The target is small ribosomal subunit protein uS17, from bacteria: MPRKRLTGIVVSDKMDKTVVVAVEKLVQHPLYKKYVKRTKKYHAHDERNECKIGDVVEIEETRPLSKTKRWRVVRIIQRFEPERVVKEKEDIQEEIEAVEGKGGVES

The starting binder is a 116-residue nanobody: QVQLQESGGGLVQPGGSLRLSCAASGDTLSLIHMGWYRQSPGKQRELVATINSLGIPNHVYSVKGRFTISRENAKNAWYLQMNSLKPEDTGVYYCHAIDMYSRESWGQGTQVTVSS

Predicted complex (target, then binder):
Amino acid sequence: MPRKRLTGIVVSDKMDKTVVVAVEKLVQHPLYKKYVKRTKKYHAHDERNECKIGDVVEIEETRPLSKTKRWRVVRIIQRFEPERVVKEKEDIQEEIEAVEGKGGVES
Amino acid sequence: QVQLQESGGGLVQPGGSLRLSCAASGDTLSLIHMGWYRQSPGKQRELVATINSLGIPNHVYSVKGRFTISRENAKNAWYLQMNSLKPEDTGVYYCHAIDMYSRESWGQGTQVTVSS
């Protein structure tokens, strides 16, 4: 059977190798026939602990990994915290500036 | 899938303000993530700000404190309030969305020019 894929937002990253992903679905109200949004939370395996709260991720159905864990993270579509990436660039910039000071003496 | 249309771009002096609007039409109920990107000539498109379906905004460091993303769910729209504009903010601004099926949609872009 084909494995299902869902897209959602990480709402918890506190567990080791497990994230909680909020997935929105459109469901038709059986009586009023209008579509409404419903949110369901899934426990998804995150082997490298890469996902953070707010990330937009794609999860794929898998064999049960535990009583509640039947999904795994297969892709991070959009990271929520671009500031972390900017901070890492600043840390690299500090290292470059330190080397440039030392390199001036060596050259 | 959705269609996105930006508006609100223009020419402003340094220190000025602009408000960008993105209007979404089509399958708007499936949207879970919305944002703004910008692109200067000869550079790659870069993230500016995002807002997710939980209503949580995020801004890149270079615009934090100057730009504010917001959304108006009833109108299927999100906005970028740009204050204290600098010449380095010049570029084409694109609205962006991700839906619950992992599909990305882009607007055609609106030009923002900050010059004296």
């Amino acid at each position: 059977m084909p494995r299902k894929r869902l897209t959602g937002i990480v709402v918890s990253d506190k567990m080791d190798k497990t994230v909680v992903v909020a997935v929105e679905k459109l469901v038709q109200h059986p009586l009023y026939k209008k579509y409404v949004k419903r949110t369901k939370k899934y426990h998804a395996h995150d082997e490298r602990n890469e996902c953070k709260i707010g990330d937009v991720v794609e999860i794929e159905e898998t064999r049960p990994l535990s009583k509640t864990k039947r999904w795994r993270v297969v892709r991070i579509i959009q990271r929520f915290e671009p500031e972390r990436v900017v901070k890492e660039k600043e840390d690299i910039q500090e290292e470059i500036e330190a080397v440039e000071g030392k390199g001036g003496v060596e050259s | 899938q959705v269609q996105l249309q930006e508006s609100g771009g223009g020419l402003v002096q340094p220190g000025g303000s602009l408000r960008l609007s993105c209007a979404a039409s089509g399958d708007t109920l499936s949207l879970i993530h919305m944002g703004w990107y910008r692109q200067s000539p000869g550079k790659q498109r870069e993230l500016v700000a995002t807002i997710n379906s939980l209503g949580i905004p995020n801004h890149v460091y270079s615009v934090k404190g100057r730009f504010t993303i917001s959304r108006e769910n009833a109108k299927n729209a999100w906005y970028l309030q740009m204050n204290s504009l600098k010449p380095e903010d010049t570029g084409v601004y694109y609205c962006h969305a991700i839906d619950m099926y992992s599909r990305e949609s882009w607007g055609q872009g609106t030009q923002v020019t900050v010059s004296s």

Numbering runs sequentially along each chain, with no antibody scheme. None of these binders has been made or tested, so all structures and binding effects are predictions.

The site lies mostly on the target's strands. CDR1 meets target L26 and K37 and reaches across to V56 and Q78. CDR2 covers target I9, E24 and loop residue F80, while CDR3 contacts target T7, E24 to L26, V56, E58 and I77. The framework leans on the target helix around P82.

Round 1 tries S102K in CDR3, where the serine hydrogen-bonds to target T7 and E58. Predicted binding suffers. The lysine variant has no reliable pose, perhaps because a long side chain fits poorly here.

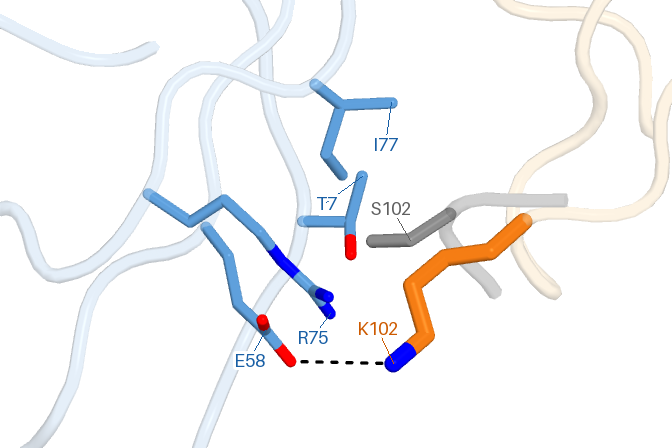
S102K beside target T7, E58, R75 and I77, with the old side chain gray, the new one orange and target residues blue. Here and below, any dashes link polar atoms that lie close in one sampled model; the discussion ignores those that don't recur across predictions.

Round 2 makes L29F in CDR1. The leucine rests against target L26 and has a backbone hydrogen bond to K37. With this mutation included, the binder is expected to underperform the running best, still the starting design. The ring touches target L26 and Y35, but the K37 bond disappears and binder I32 loses target E24. The added bulk probably displaces the loop.

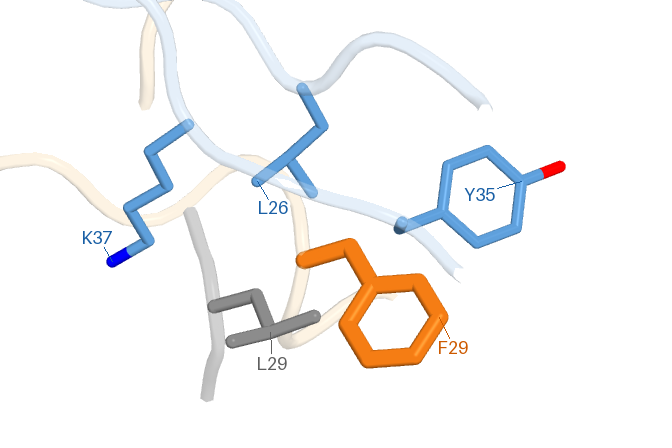
L29F with target L26, Y35 and K37.

Round 3 tries L29Q, replacing the same leucine beside target L26 and K37. According to the prediction, the binder is no better or worse at holding the target. Glutamine keeps both interactions, suggesting that fit matters more here than hydrophobicity. Mutations that only tie are not carried forward.

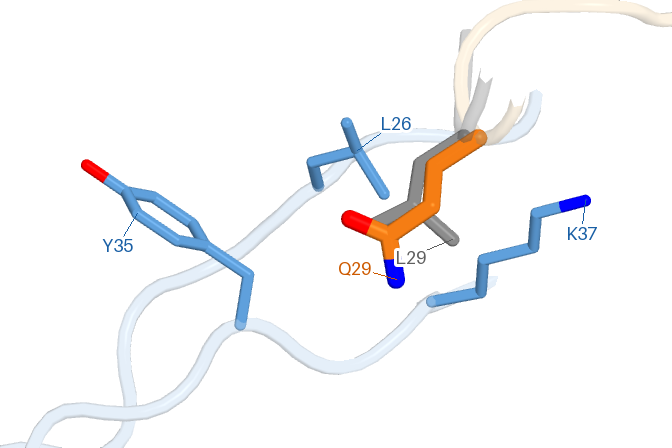
L29Q with target L26, Y35 and K37.

Round 4 makes S53K in CDR2, where the serine hydrogen-bonds to target E24. Modelled binding suffers badly, and no dependable pose emerges. Lysine might seem a natural partner for glutamate, but it is probably too long for a spot that a small hydroxyl already reaches.

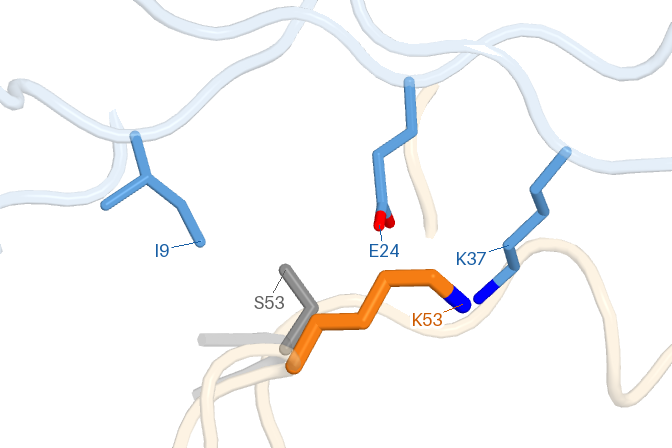
S53K laid onto the earlier design's pose, near target I9, E24 and K37.

Round 5 combines S30R, S53F and D99A. Binder S53 bonds to target E24, while S30 and D99 only graze target L26 and T7, respectively. Together, these mutations are predicted to underperform the running best. Binder F53 lies against target I9, A22 and E24, and neither R30 nor A99 finds a steady partner. The pose shifts, costing CDR1 its backbone bonds to target K37 and its contact with E24. Crowding at position 53 is plausible, but not isolated.

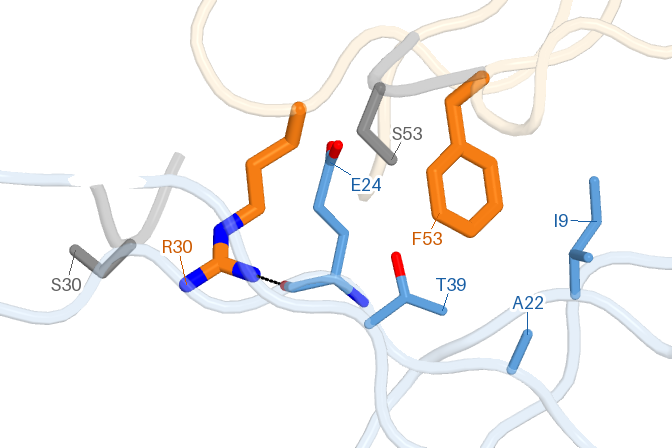
S53F and S30R, with target I9, A22, E24 and T39.

Round 6 tries L54F in CDR2, where the leucine sits against target I9. The prediction makes this binder better at holding the target. Phenylalanine keeps that contact and adds target A22, so the broader side chain likely covers more of a hydrophobic patch. L54F joins the running best.

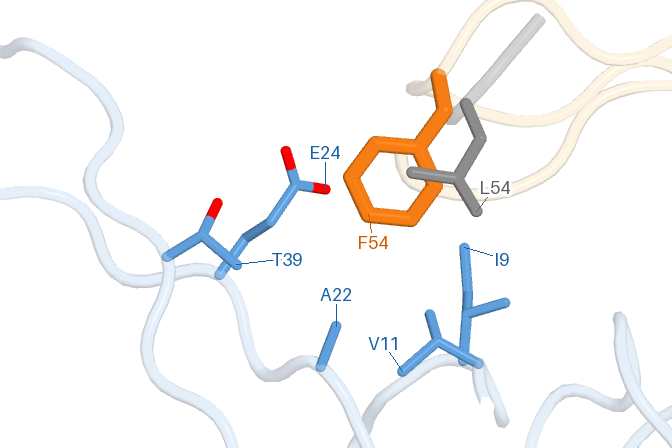
L54F with target I9, V11, A22, E24 and T39.

Round 7 makes N58S in CDR2. The asparagine rests on target F80 and hydrogen-bonds to its backbone. Computed binding is essentially unaffected. Serine does both jobs, which probably explains the tie, although binder M100 loses a backbone bond to target T7.

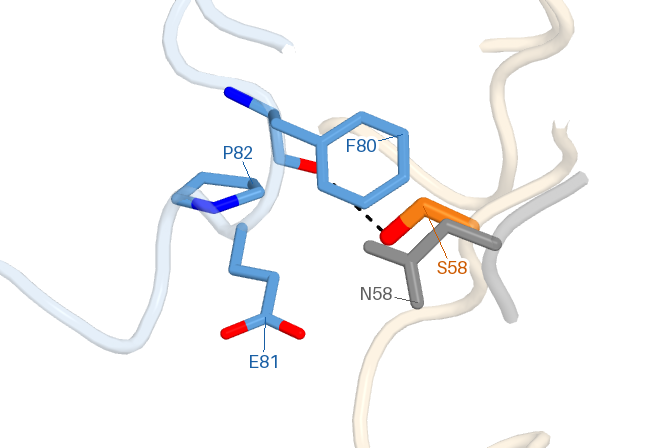
N58S with target F80, E81 and P82.

Round 8 tries S102A, replacing the serine that bonds to target T7. This binder is expected to track the running best closely. Alanine only brushes target T7, E58, R75 and I77, so the hydroxyl seems to contribute little overall.

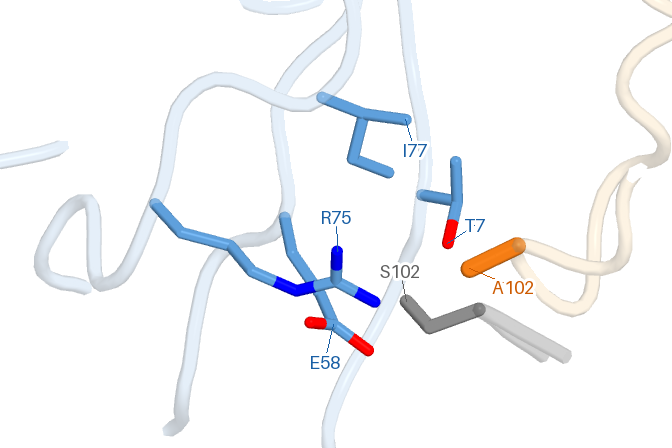
S102A with target T7, E58, R75 and I77.

Round 9 combines L31F, I56N and S102D. The original residues supply, in order, a backbone bond to target K37, packing against F80 and a hydrogen bond to T7. According to the prediction, the binder becomes far worse at holding the target. There is no trustworthy pose to inspect. Extra bulk in CDR1, lost hydrophobic contact or a negative charge near target E58 could each contribute.

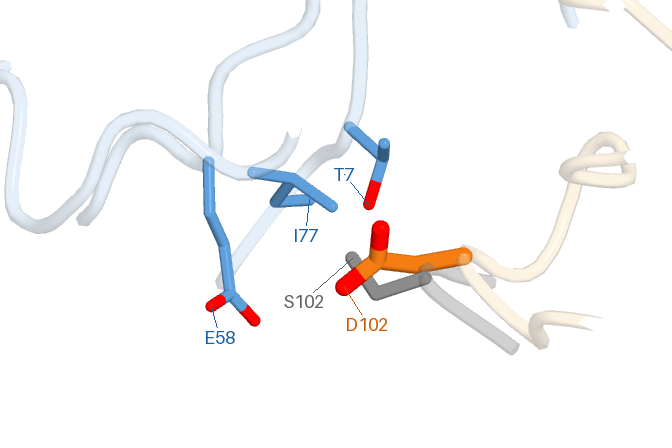
S102D laid onto the earlier design's pose, near target T7, E58 and I77.

Round 10 takes D99A alone, at a CDR3 position that skims target T7. Predicted binding is about the same. Alanine stays just as peripheral, while contacts elsewhere are both gained and lost. The aspartate's charge looks dispensable.

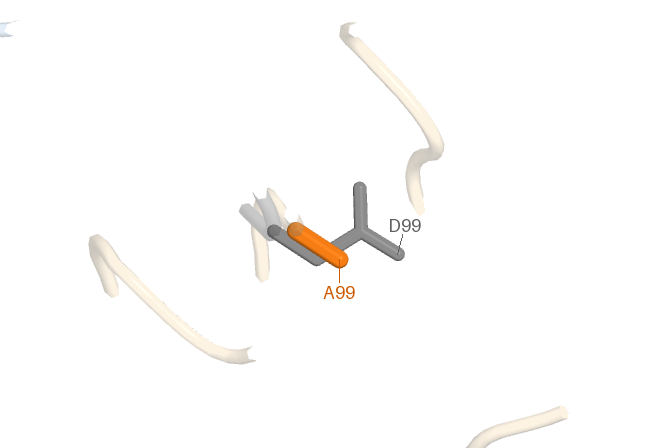
D99A, with no target residue close enough to draw.

Round 11 makes P57H in CDR2, where proline lightly touches target F80. With histidine included, modelled binding stays close to the running best. It only grazes target F80 and E95, and binder M100 loses its backbone bond to target T7. Position 57 appears to sit at the interface's edge.

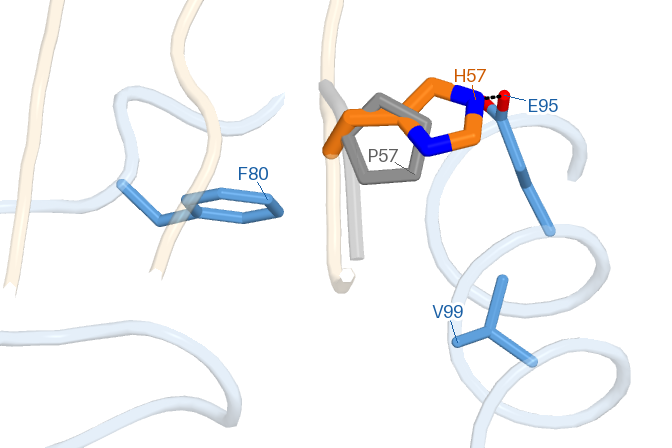
P57H near target F80, E95 and V99, with the old binder laid onto the new pose.

Round 12 combines N58Y, I98Q and Y101W. Binder N58 holds target F80, I98 nestles against target V56, I77 and Q78, and Y101 brushes target T7. The prediction makes this binder much worse at holding on, with no reliable pose. Putting polar glutamine on a largely hydrophobic patch is a reasonable suspect, but either new aromatic could also be responsible.

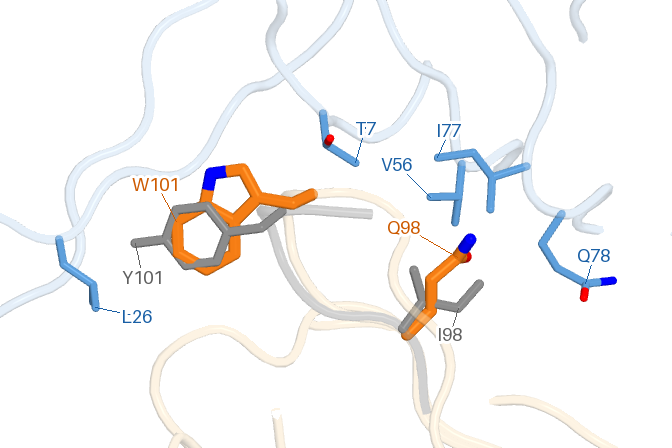
I98Q and Y101W laid onto the earlier design's pose, with target T7, L26, V56, I77 and Q78.

Round 13 isolates L31F in CDR1, where the leucine's contact is a backbone bond to target K37. Computed binding suffers severely, and the binder cannot be placed with confidence. This mutation alone could therefore account for round 9. The contacts don't explain why, though the ring may disturb the loop's shape.

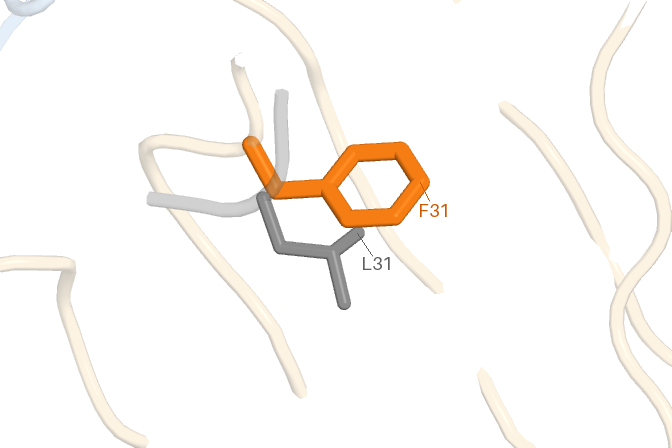
L31F, with no target residue close enough to draw.

Round 14 tries H33N in CDR1, where histidine lies against target V56 and Q78. With asparagine there, the binder is predicted to outbind the running best. It keeps the V56 contact and hydrogen-bonds to target Q78, while binder L29 gains packing against target K37. The smaller amide may pair better with the target's glutamine. H33N is carried forward alongside L54F.

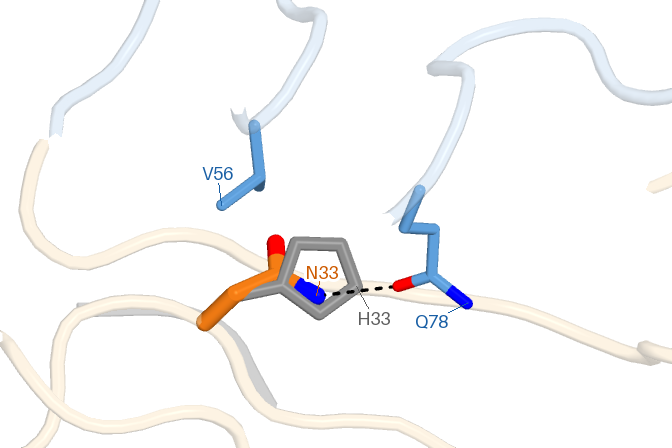
H33N with target V56 and Q78.

Round 15 revisits S102A on this background, where serine bonds to target T7 through both backbone and side chain. According to the prediction, the binder holds no better or worse. Alanine simply rests against T7, again suggesting that a small residue is enough.

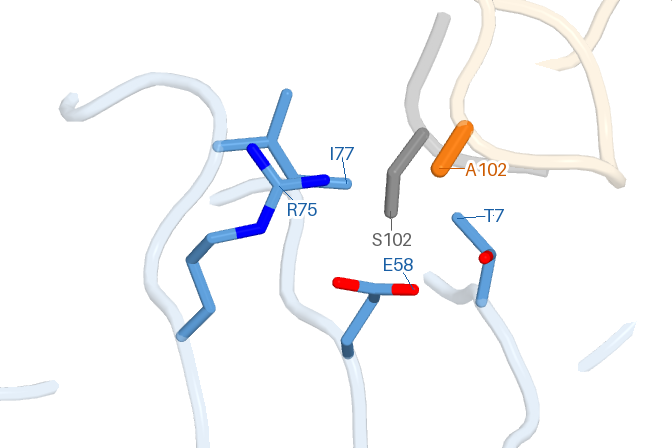
S102A beside target T7, E58, R75 and I77.

Round 16 makes P57A, replacing the proline that skims target F80. Modelled binding hardly changes, and alanine's contact is equally slight. Binder I32 gains packing on target E24 and Y61 gains a backbone bond to target E83, but N33 loses its bond to target Q78. These changes may cancel.

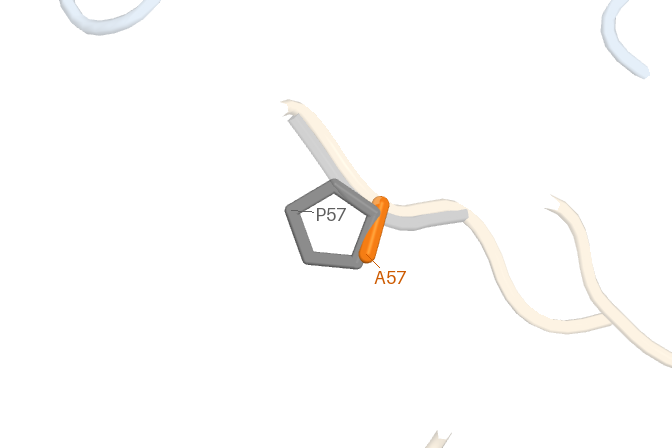
P57A, with the old binder laid onto the new pose and no target residue close enough to draw.

Round 17 combines L31I, I56M and P57A. Binder L31 has its backbone bond to target K37, while I56 and P57 only graze target F80 in the running best. With all three included, the binder is expected to outbind that design. Binder M56 settles against target I53 and F80, A57 remains peripheral, and I31 gives up the K37 bond. Elsewhere, binder T50 engages target Q78 and F80, and V60 meets target E83, though CDR1 loses some packing on target K37 and T7. Flexible methionine bridging hydrophobic residues is an attractive explanation, but no variant isolates it. All three mutations are kept.

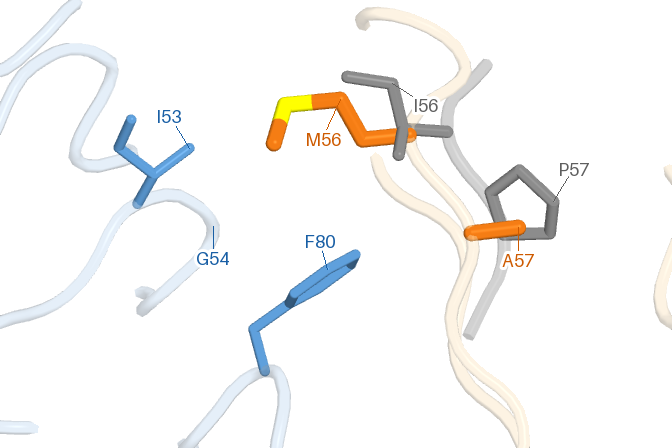
I56M and P57A, with target I53, G54 and F80.

Round 18 tries S102M, again replacing the serine bonded to target T7. Predicted binding suffers. Methionine lies against target T7, E58 and I77, and CDR2 gains contact with target G54 and E81. However, binder I98 loses target V56, and T50 loses its bond to target Q78. Since alanine is tolerated and lysine is not, size is a likelier problem than the missing hydroxyl.

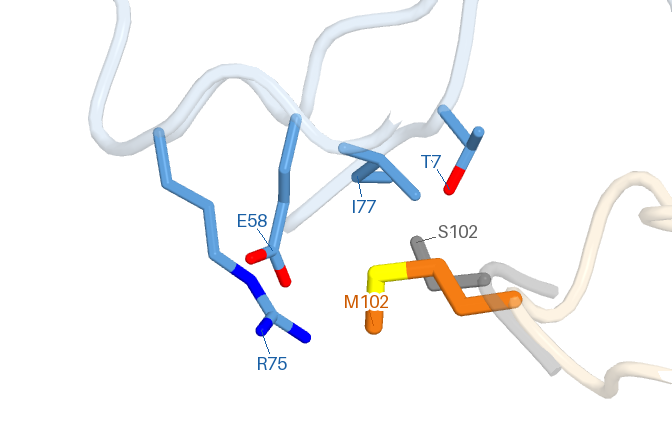
S102M with target T7, E58, R75 and I77.

Round 19 makes M100Y in CDR3. The methionine stretches along target E24, K25 and L26, with a backbone bond to T7. According to the prediction, tyrosine makes the binder worse at holding the target. It covers the same stretch but loses the T7 bond, and binder F54 loses target T39, despite new packing by binder I32 and N58. The rigid ring probably follows this surface less well than a flexible chain.

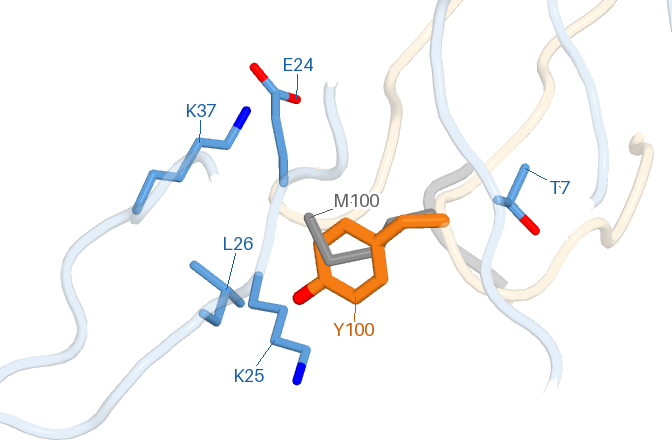
M100Y with target T7, E24, K25, L26 and K37.

The best design overall comes from round 17 and carries L31I, H33N, L54F, I56M and P57A. Its predicted binding is far better than the starting design's, and its interface is modelled with confidence.

Its sequence is: QVQLQESGGGLVQPGGSLRLSCAASGDTLSIINMGWYRQSPGKQRELVATINSFGMANHVYSVKGRFTISRENAKNAWYLQMNSLKPEDTGVYYCHAIDMYSRESWGQGTQVTVSS

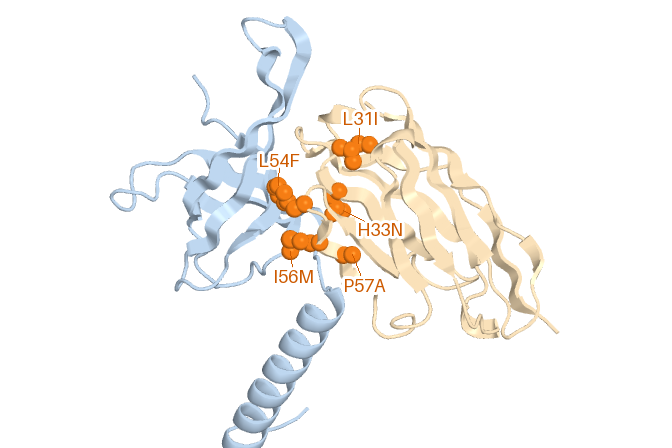
The whole final complex, with the target pale blue, the binder pale orange and side chains that differ from the start as orange spheres.

For this target, the predictions favor hydrophobic coverage supported by compact polar residues. On the binder, that means an aromatic at 54 over target I9 and A22, and flexible methionine at 100 along target E24 to L26. Methionine at 56 against target I53 and F80 and isoleucine at 98 against target V56 and I77 also fit the picture, though those positions change only in combinations. The favored polar residues are asparagine at 33 beside target V56 and Q78, serine at 53 for target E24, and asparagine or serine at 58 for the backbone of target F80. Leucine or glutamine at 29 preserves the contacts with target L26 and K37, while binder positions 57 and 99 tolerate the substitutions tried.

The predictions argue against phenylalanine at binder positions 29 or 31, tyrosine at 100, and long side chains at 53 or 102. A larger residue can touch more of the target and still lower predicted binding, so check what its neighbors lose.